Interviewer: The target is the EfeO-type cupredoxin-like domain-containing protein from Phenylobacterium soli.

Target sequence: MLVLGALLTVAGCGKPQPRTFTVTIADMAFGPAPADARVGDHIRFVNADMFEHTATARDGAFDLDLAPKASGEAVLSRAGQLAFYCRFHPGMTGVIAVSP

Starting minibinder: DNPNNVYFDESERRQIVGVLDMILAGAPPEHREAIARMRELGKRPDVPADDFLAHFRELIRQTTDPVTRKRLEHMLSDLERKVREKKAAAAAQ

This is the structural model for those sequences.
């Protein structure tokens, strides 16, 4: 009796390709955070303001200096709520929810 | 009136007001009225940028709290860069 082996397709919890999300800084505020960011994704911060800004993680994961019209990228390396702020402007804050 | 004047546009004025609001919120009481007056000046579309900077420098000279003064000086540095850019763009046109 021959048993034909079916190709076993494992429903993967494999990682999707890392994506790059953009957060634009405009009018002294961080723009919308991505809703579906995952560990390994990149966040590109774009400074559209005429003032210098930073994108600085409270946990120390990144600290990007952003001259006017400049951009910078960071990797989301930890799951959880990632809080970030501008070192020059104390009221400029944001949060990204990062899934494993 | 100086025909070489540049002016801040609406978006630039919103950003100026935003920075001054943040500085005002963290400032000691003795500096708040002067910063608030500067913020109100920043809303006006008819103030030449060089006149705005002159008033801003006077605000800094009157500011004794070192944290507040450092924040104003950093803001002035950004404003001076922007005004230089606006003047360069105007000269190229």
């Amino acid at each position: 009796m021959l048993v034909l082996g079916a190709l076993l397709t494992v429903a993967g919890c494999g990682k999707p390709q890392p994506r790059t999300f953009t957060v634009t800084i405009a009018d002294m505020a961080f723009g919308p955070a991505p809703a579906d960011a995952r560990v390994g994704d990149h966040i590109r911060f774009v400074n559209a303001d005429m003032f210098e800004h930073t994108a600085t993680a409270r946990d120390g994961a990144f600290d990007l200096d952003l001259a006017p019209k400049a951009s910078g990228e960071a990797v989301l390396s930890r799951a959880g709520q990632l809080a970030f702020y501008c070192r020059f402007h104390p009221g400029m804050t944001g949060v990204i929810a990062v899934s494993p | 009136d100086n025909p070489n004047n540049v002016y801040f546009d609406e978006s630039e004025r919103r950003q100026i007001v935003g920075v001054l609001d943040m500085i005002l919120a963290g400032a000691p009481p003795e500096h708040r009225e002067a910063i608030a007056r500067m913020r109100e000046l920043g809303k006006r579309p008819d103030v030449p940028a060089d006149d705005f900077l002159a008033h801003f420098r006077e605000l800094i000279r009157q500011t004794t709290d070192p944290v507040t003064r450092k924040r104003l000086e950093h803001m002035l540095s950004d404003l001076e860069r922007k005004v230089r850019e606006k003047k360069a763009a105007a000269a190229a046109q």

All structures and binding outcomes here are predictions from modeled complexes, not measurements.

Does E12I make the binder less sticky toward the target?

Designer: The binder's E12, on helix 1, rests against the target's M50. Yes, the variant is predicted to be far less sticky. It has no reliable docked position, so its contacts are unknown. Isoleucine branches close to the backbone and may fit this helical site poorly.

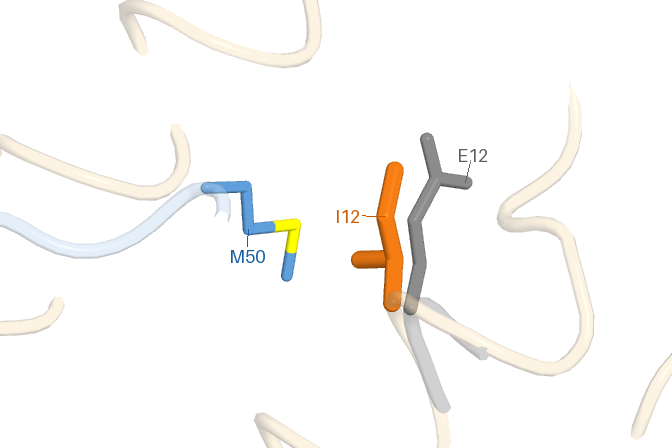
E12I is overlaid on the earlier design's pose near target M50, with the old side chain gray, the new one orange and target residues blue. In every panel, a dashed line is a polar contact in that particular model; a bond that most other predictions lack is treated as absent in the text.

Interviewer: Is binding impaired by S11A/R14Y/R71K?

Designer: On helix 1, S11 grazes target D27 and R14 forms a salt bridge with it, while R71 on helix 4 brushes target P90. Yes, predicted binding is severely impaired, with no dependable placement. Losing the salt bridge may contribute, but this variant can't separate the three substitutions.

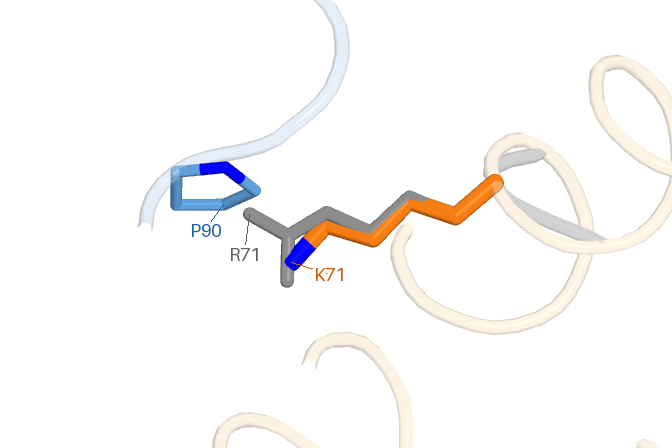
R71K is overlaid on the earlier design's pose near target P90.

Interviewer: Does Q15E/R71N/K82R improve affinity?

Designer: Q15, on helix 1, lies against target D49, M50 and F51 and hydrogen-bonds to the M50 backbone. On helix 4, R71 skims target P90 and K82 leans on M50. No, computed affinity drops steeply, and the binding mode is unresolved. Glutamate near the acidic D49 could be unfavorable, though the other substitutions may matter too.

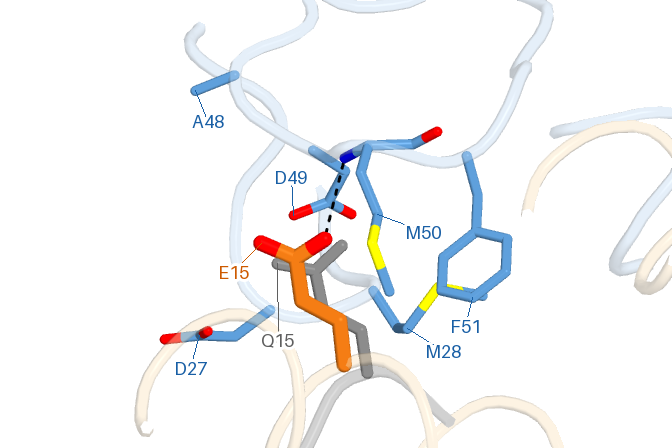
Q15E is shown with target D27, M28, A48, D49, M50 and F51.

Interviewer: Would swapping the baseline, still the starting design, for Q15P improve our hit?

Designer: This changes only the glutamine that meets target D49, M50 and F51. No, it's a large predicted setback, with no convincing complex. Proline can't supply that side-chain hydrogen bond and probably distorts helix 1.

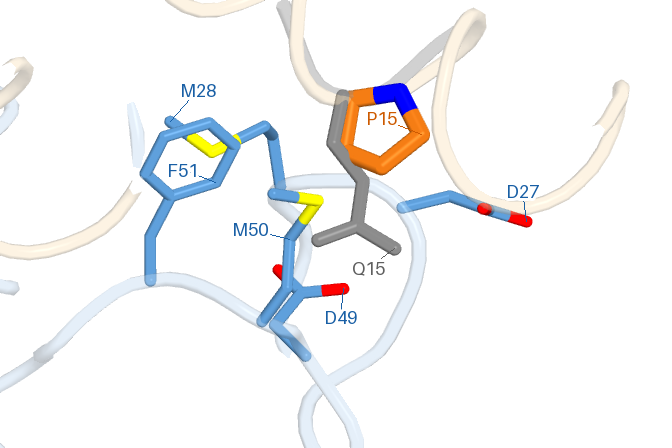
Q15P is shown with target D27, M28, D49, M50 and F51.

Interviewer: With E12V, does the binder become less sticky?

Designer: That again replaces the glutamate beside target M50. Yes, it's expected to be much less sticky, and its placement is uncertain. Valine and isoleucine are both beta-branched and uncharged, so glutamate's flexibility, helix compatibility or charge may be what's missing.

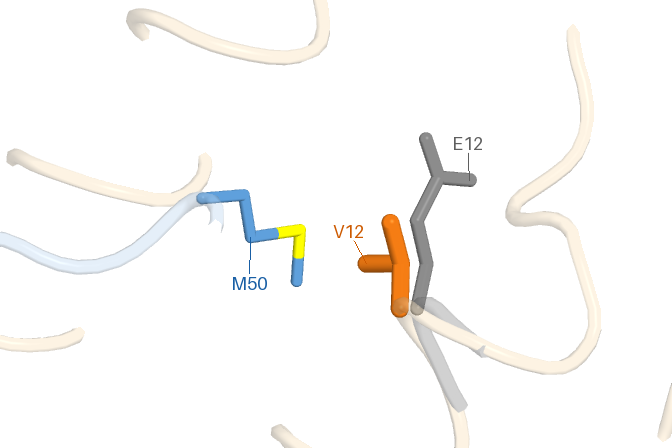
E12V is overlaid on the earlier design's pose near target M50.

Interviewer: Does Q15G impair binding?

Designer: It removes the side chain nestled against target D49, M50 and F51. Yes, modeled binding is badly impaired, and no clear arrangement emerges. Glycine presumably gives up both packing and hydrogen bonding while loosening the helix.

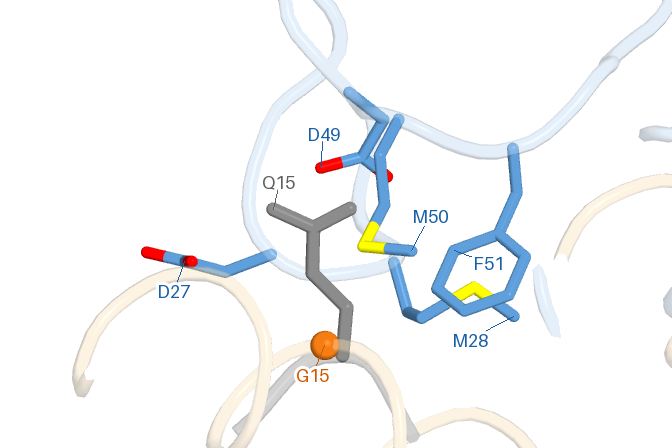
Q15G appears alongside target D27, M28, D49, M50 and F51.

Interviewer: Can you tell me whether H74F improves affinity?

Designer: H74, on helix 4, hydrogen-bonds to target E52 and touches F88. No, predicted affinity falls sharply, without a trustworthy pose. Phenylalanine keeps a ring but lacks histidine's nitrogens, suggesting that polarity matters beside E52.

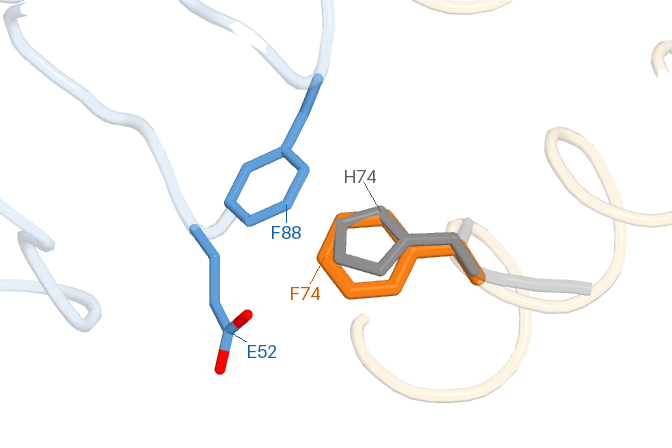
H74F is shown with target E52 and F88.

Interviewer: Would R14Y alone improve on the baseline?

Designer: R14 makes the salt bridge to target D27. No, the prediction is a setback. Tyrosine still lies against D27, but the charge pairing is gone, and binder M22 loses contact with target G91. Packing seems a poor replacement for a positive charge here.

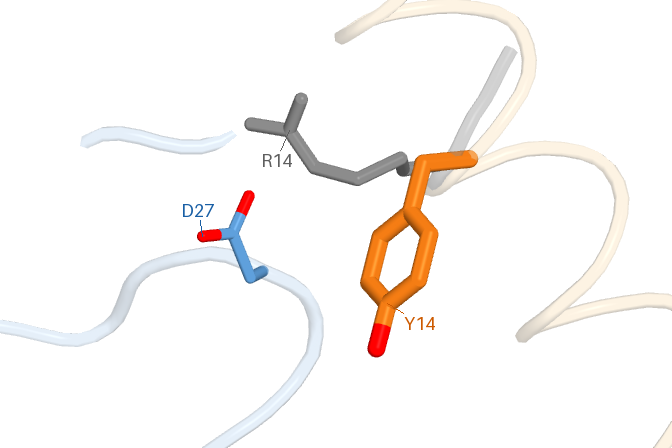
R14Y is shown with target D27.

Interviewer: Is the Q15I variant less sticky?

Designer: Q15 provides both packing and a hydrogen bond at target M50. Yes, it's computed to be far less sticky, with no settled pose. Hydrophobic bulk apparently can't stand in for glutamine's reach and amide group.

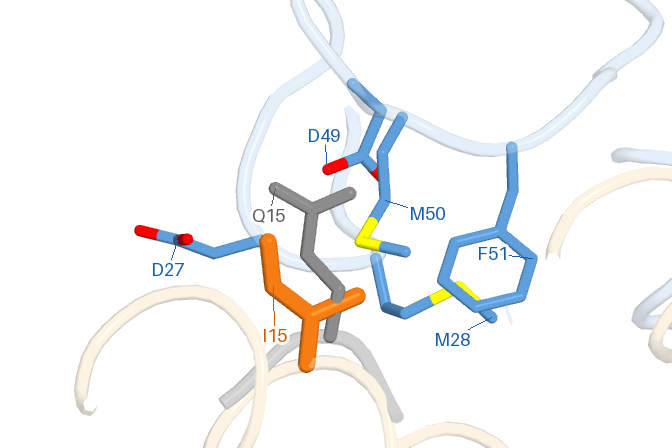
Q15I is drawn with target D27, M28, D49, M50 and F51.

Interviewer: Is binding impaired by H74M?

Designer: This replaces the histidine contacting target E52 and F88. Yes, predicted binding is heavily impaired, and the docking is unreliable. A flexible nonpolar side chain fails as the aromatic one does, which again points to a need for polarity.

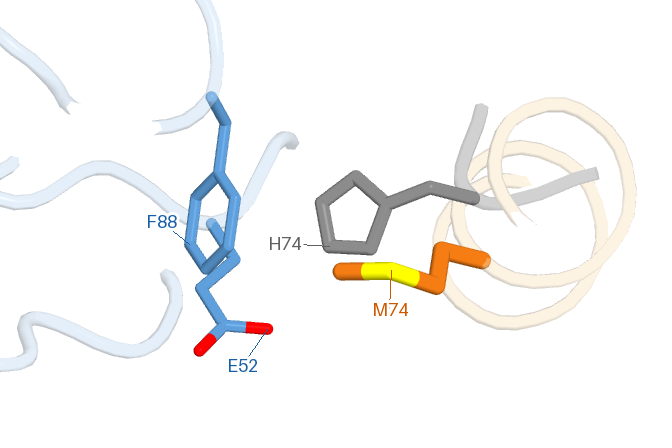
H74M is shown with target E52 and F88.

Interviewer: Does K82F raise affinity?

Designer: K82, on helix 4, rests on target M50. Yes, predicted affinity improves, and this variant becomes the baseline. F82 contacts the same methionine. An aromatic ring probably suits that nonpolar, sulfur-containing side chain better than lysine does.

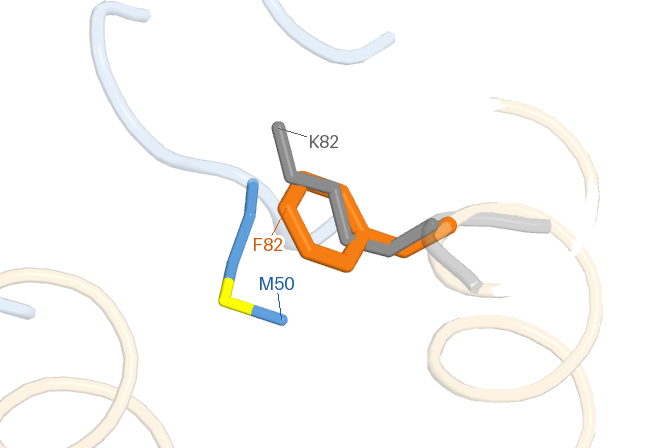
K82F is shown with target M50.

Interviewer: Would adding S11K/Q15K/G26I improve this new baseline?

Designer: All three lie on helix 1. S11 just reaches target D27, Q15 meets D49, M50 and F51, and G26 has no consistent partner. No, it's a major computed setback, with no credible pose. Losing Q15 is a plausible cause, given the single substitutions there, but it isn't isolated here.

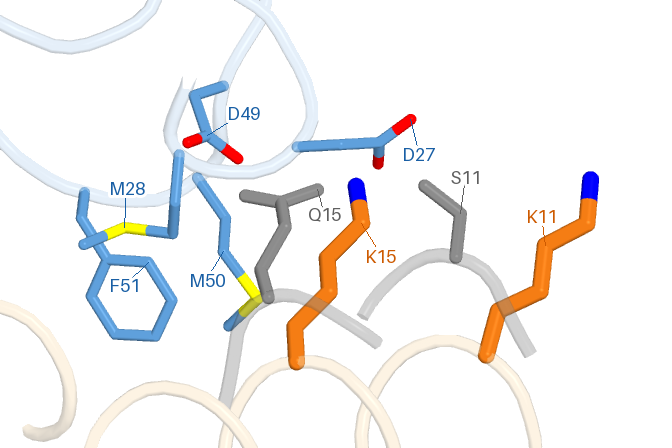
Q15K and S11K are shown with target D27, M28, D49, M50 and F51.

Interviewer: Does L79F leave the binder less sticky?

Designer: L79, on helix 4, sits against target F51. Yes, much less sticky in the prediction. F79 reaches both M50 and F51, but binder I16 loses its contact with F51. The larger ring may crowd an already well-fitted patch, so touching more residues needn't help.

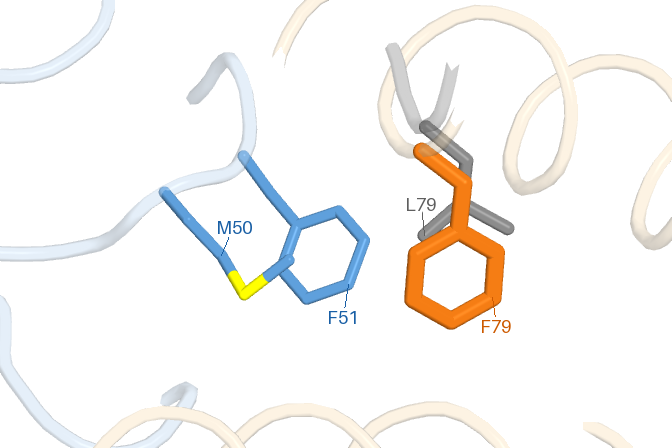
L79F is shown with target M50 and F51.

Interviewer: Is binding impaired by G18K/M22F/G26I?

Designer: On helix 1, G18 hardly reaches target M28, M22 contacts M28, H89 and M92, and G26 has no regular contact. Not at all; predicted binding is enhanced, so all three join K82F in the baseline.

K18 hydrogen-bonds to the target's D27 backbone and lies along M28. F22 keeps methionine's partners and adds G91, while I26 makes no lasting contact. Elsewhere, binder F8 now meets target M50, and binder R71 hydrogen-bonds to the F88 backbone and rests on P90. Fuller coverage of the target's loops may explain the gain, but no single substitution can take the credit.

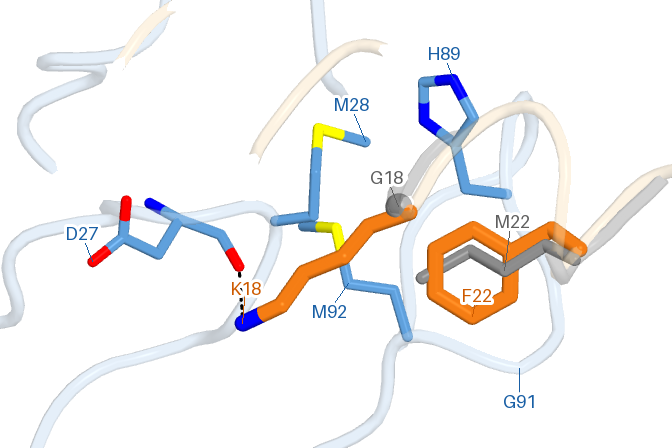
M22F and G18K are shown with target D27, M28, H89, G91 and M92.

Interviewer: Does R69K improve affinity?

Designer: R69, on helix 4, has no persistent contact with the target. No, predicted affinity is about steady, and the baseline stays. Lysine finds no partner either, as seems reasonable for a charge-preserving change outside the interface.

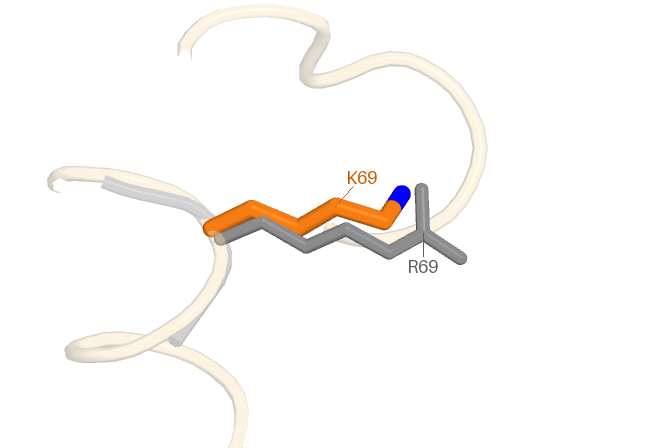
R69K is shown with no target residue close enough to draw.

Interviewer: Would swapping the baseline for P3A improve our hit?

Designer: P3 sits in a binder loop without a stable target contact. No, it's predicted to be roughly a lateral change, and it isn't kept. Alanine doesn't engage the target either, which probably explains why little changes.

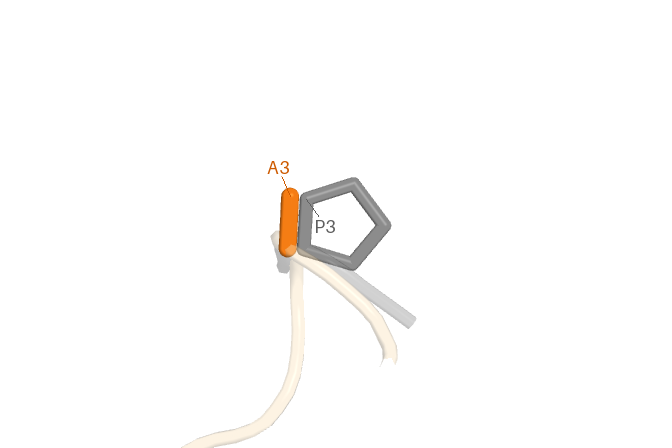
P3A is shown with no target residue near enough to draw.

Interviewer: Which design is best overall?

Designer: The one carrying G18K/M22F/G26I/K82F. It is predicted to bind far better than the start, and its interface is modeled with confidence.

Final sequence: DNPNNVYFDESERRQIVKVLDFILAIAPPEHREAIARMRELGKRPDVPADDFLAHFRELIRQTTDPVTRKRLEHMLSDLERFVREKKAAAAAQ

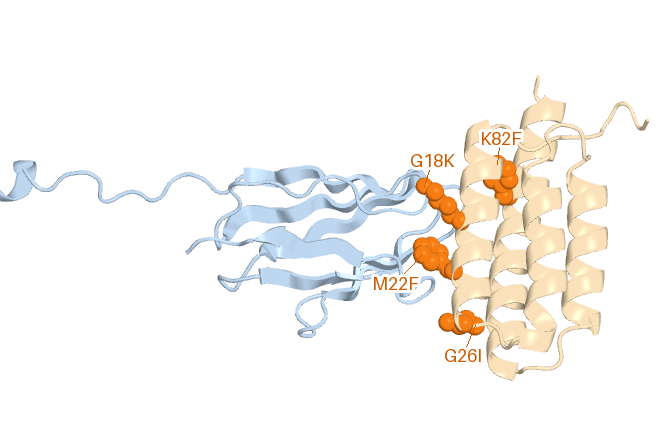
The whole final complex shows the target pale blue, the binder pale orange and the side chains that differ from the start as orange spheres.

Interviewer: What does this target want from a binder?

Designer: The predictions favor close, largely nonpolar packing over its loops. Binder I16, V19, M75, L79 and F82, with F8 and E12, surround target M50 and F51, and phenylalanine beats lysine at 82. Around target M28 and H89, the best design uses a long lysine at 18 and an aromatic ring at 22, though these are supported only as a set with I26.

They also favor specific polar partners: a positive charge at binder position 14 for target D27, glutamine at 15 for the M50 backbone, and histidine at 74 beside E52 and F88. In the final model, H74 touches E52 without the hydrogen bond, so its exact role is uncertain. Binder R81 forms a salt bridge with E52, while D78 and R71 hydrogen-bond to the target's backbone.

The predictions argue against replacing Q15, trading R14 for tyrosine, putting isoleucine or valine at 12, making 74 nonpolar, or enlarging L79 to phenylalanine.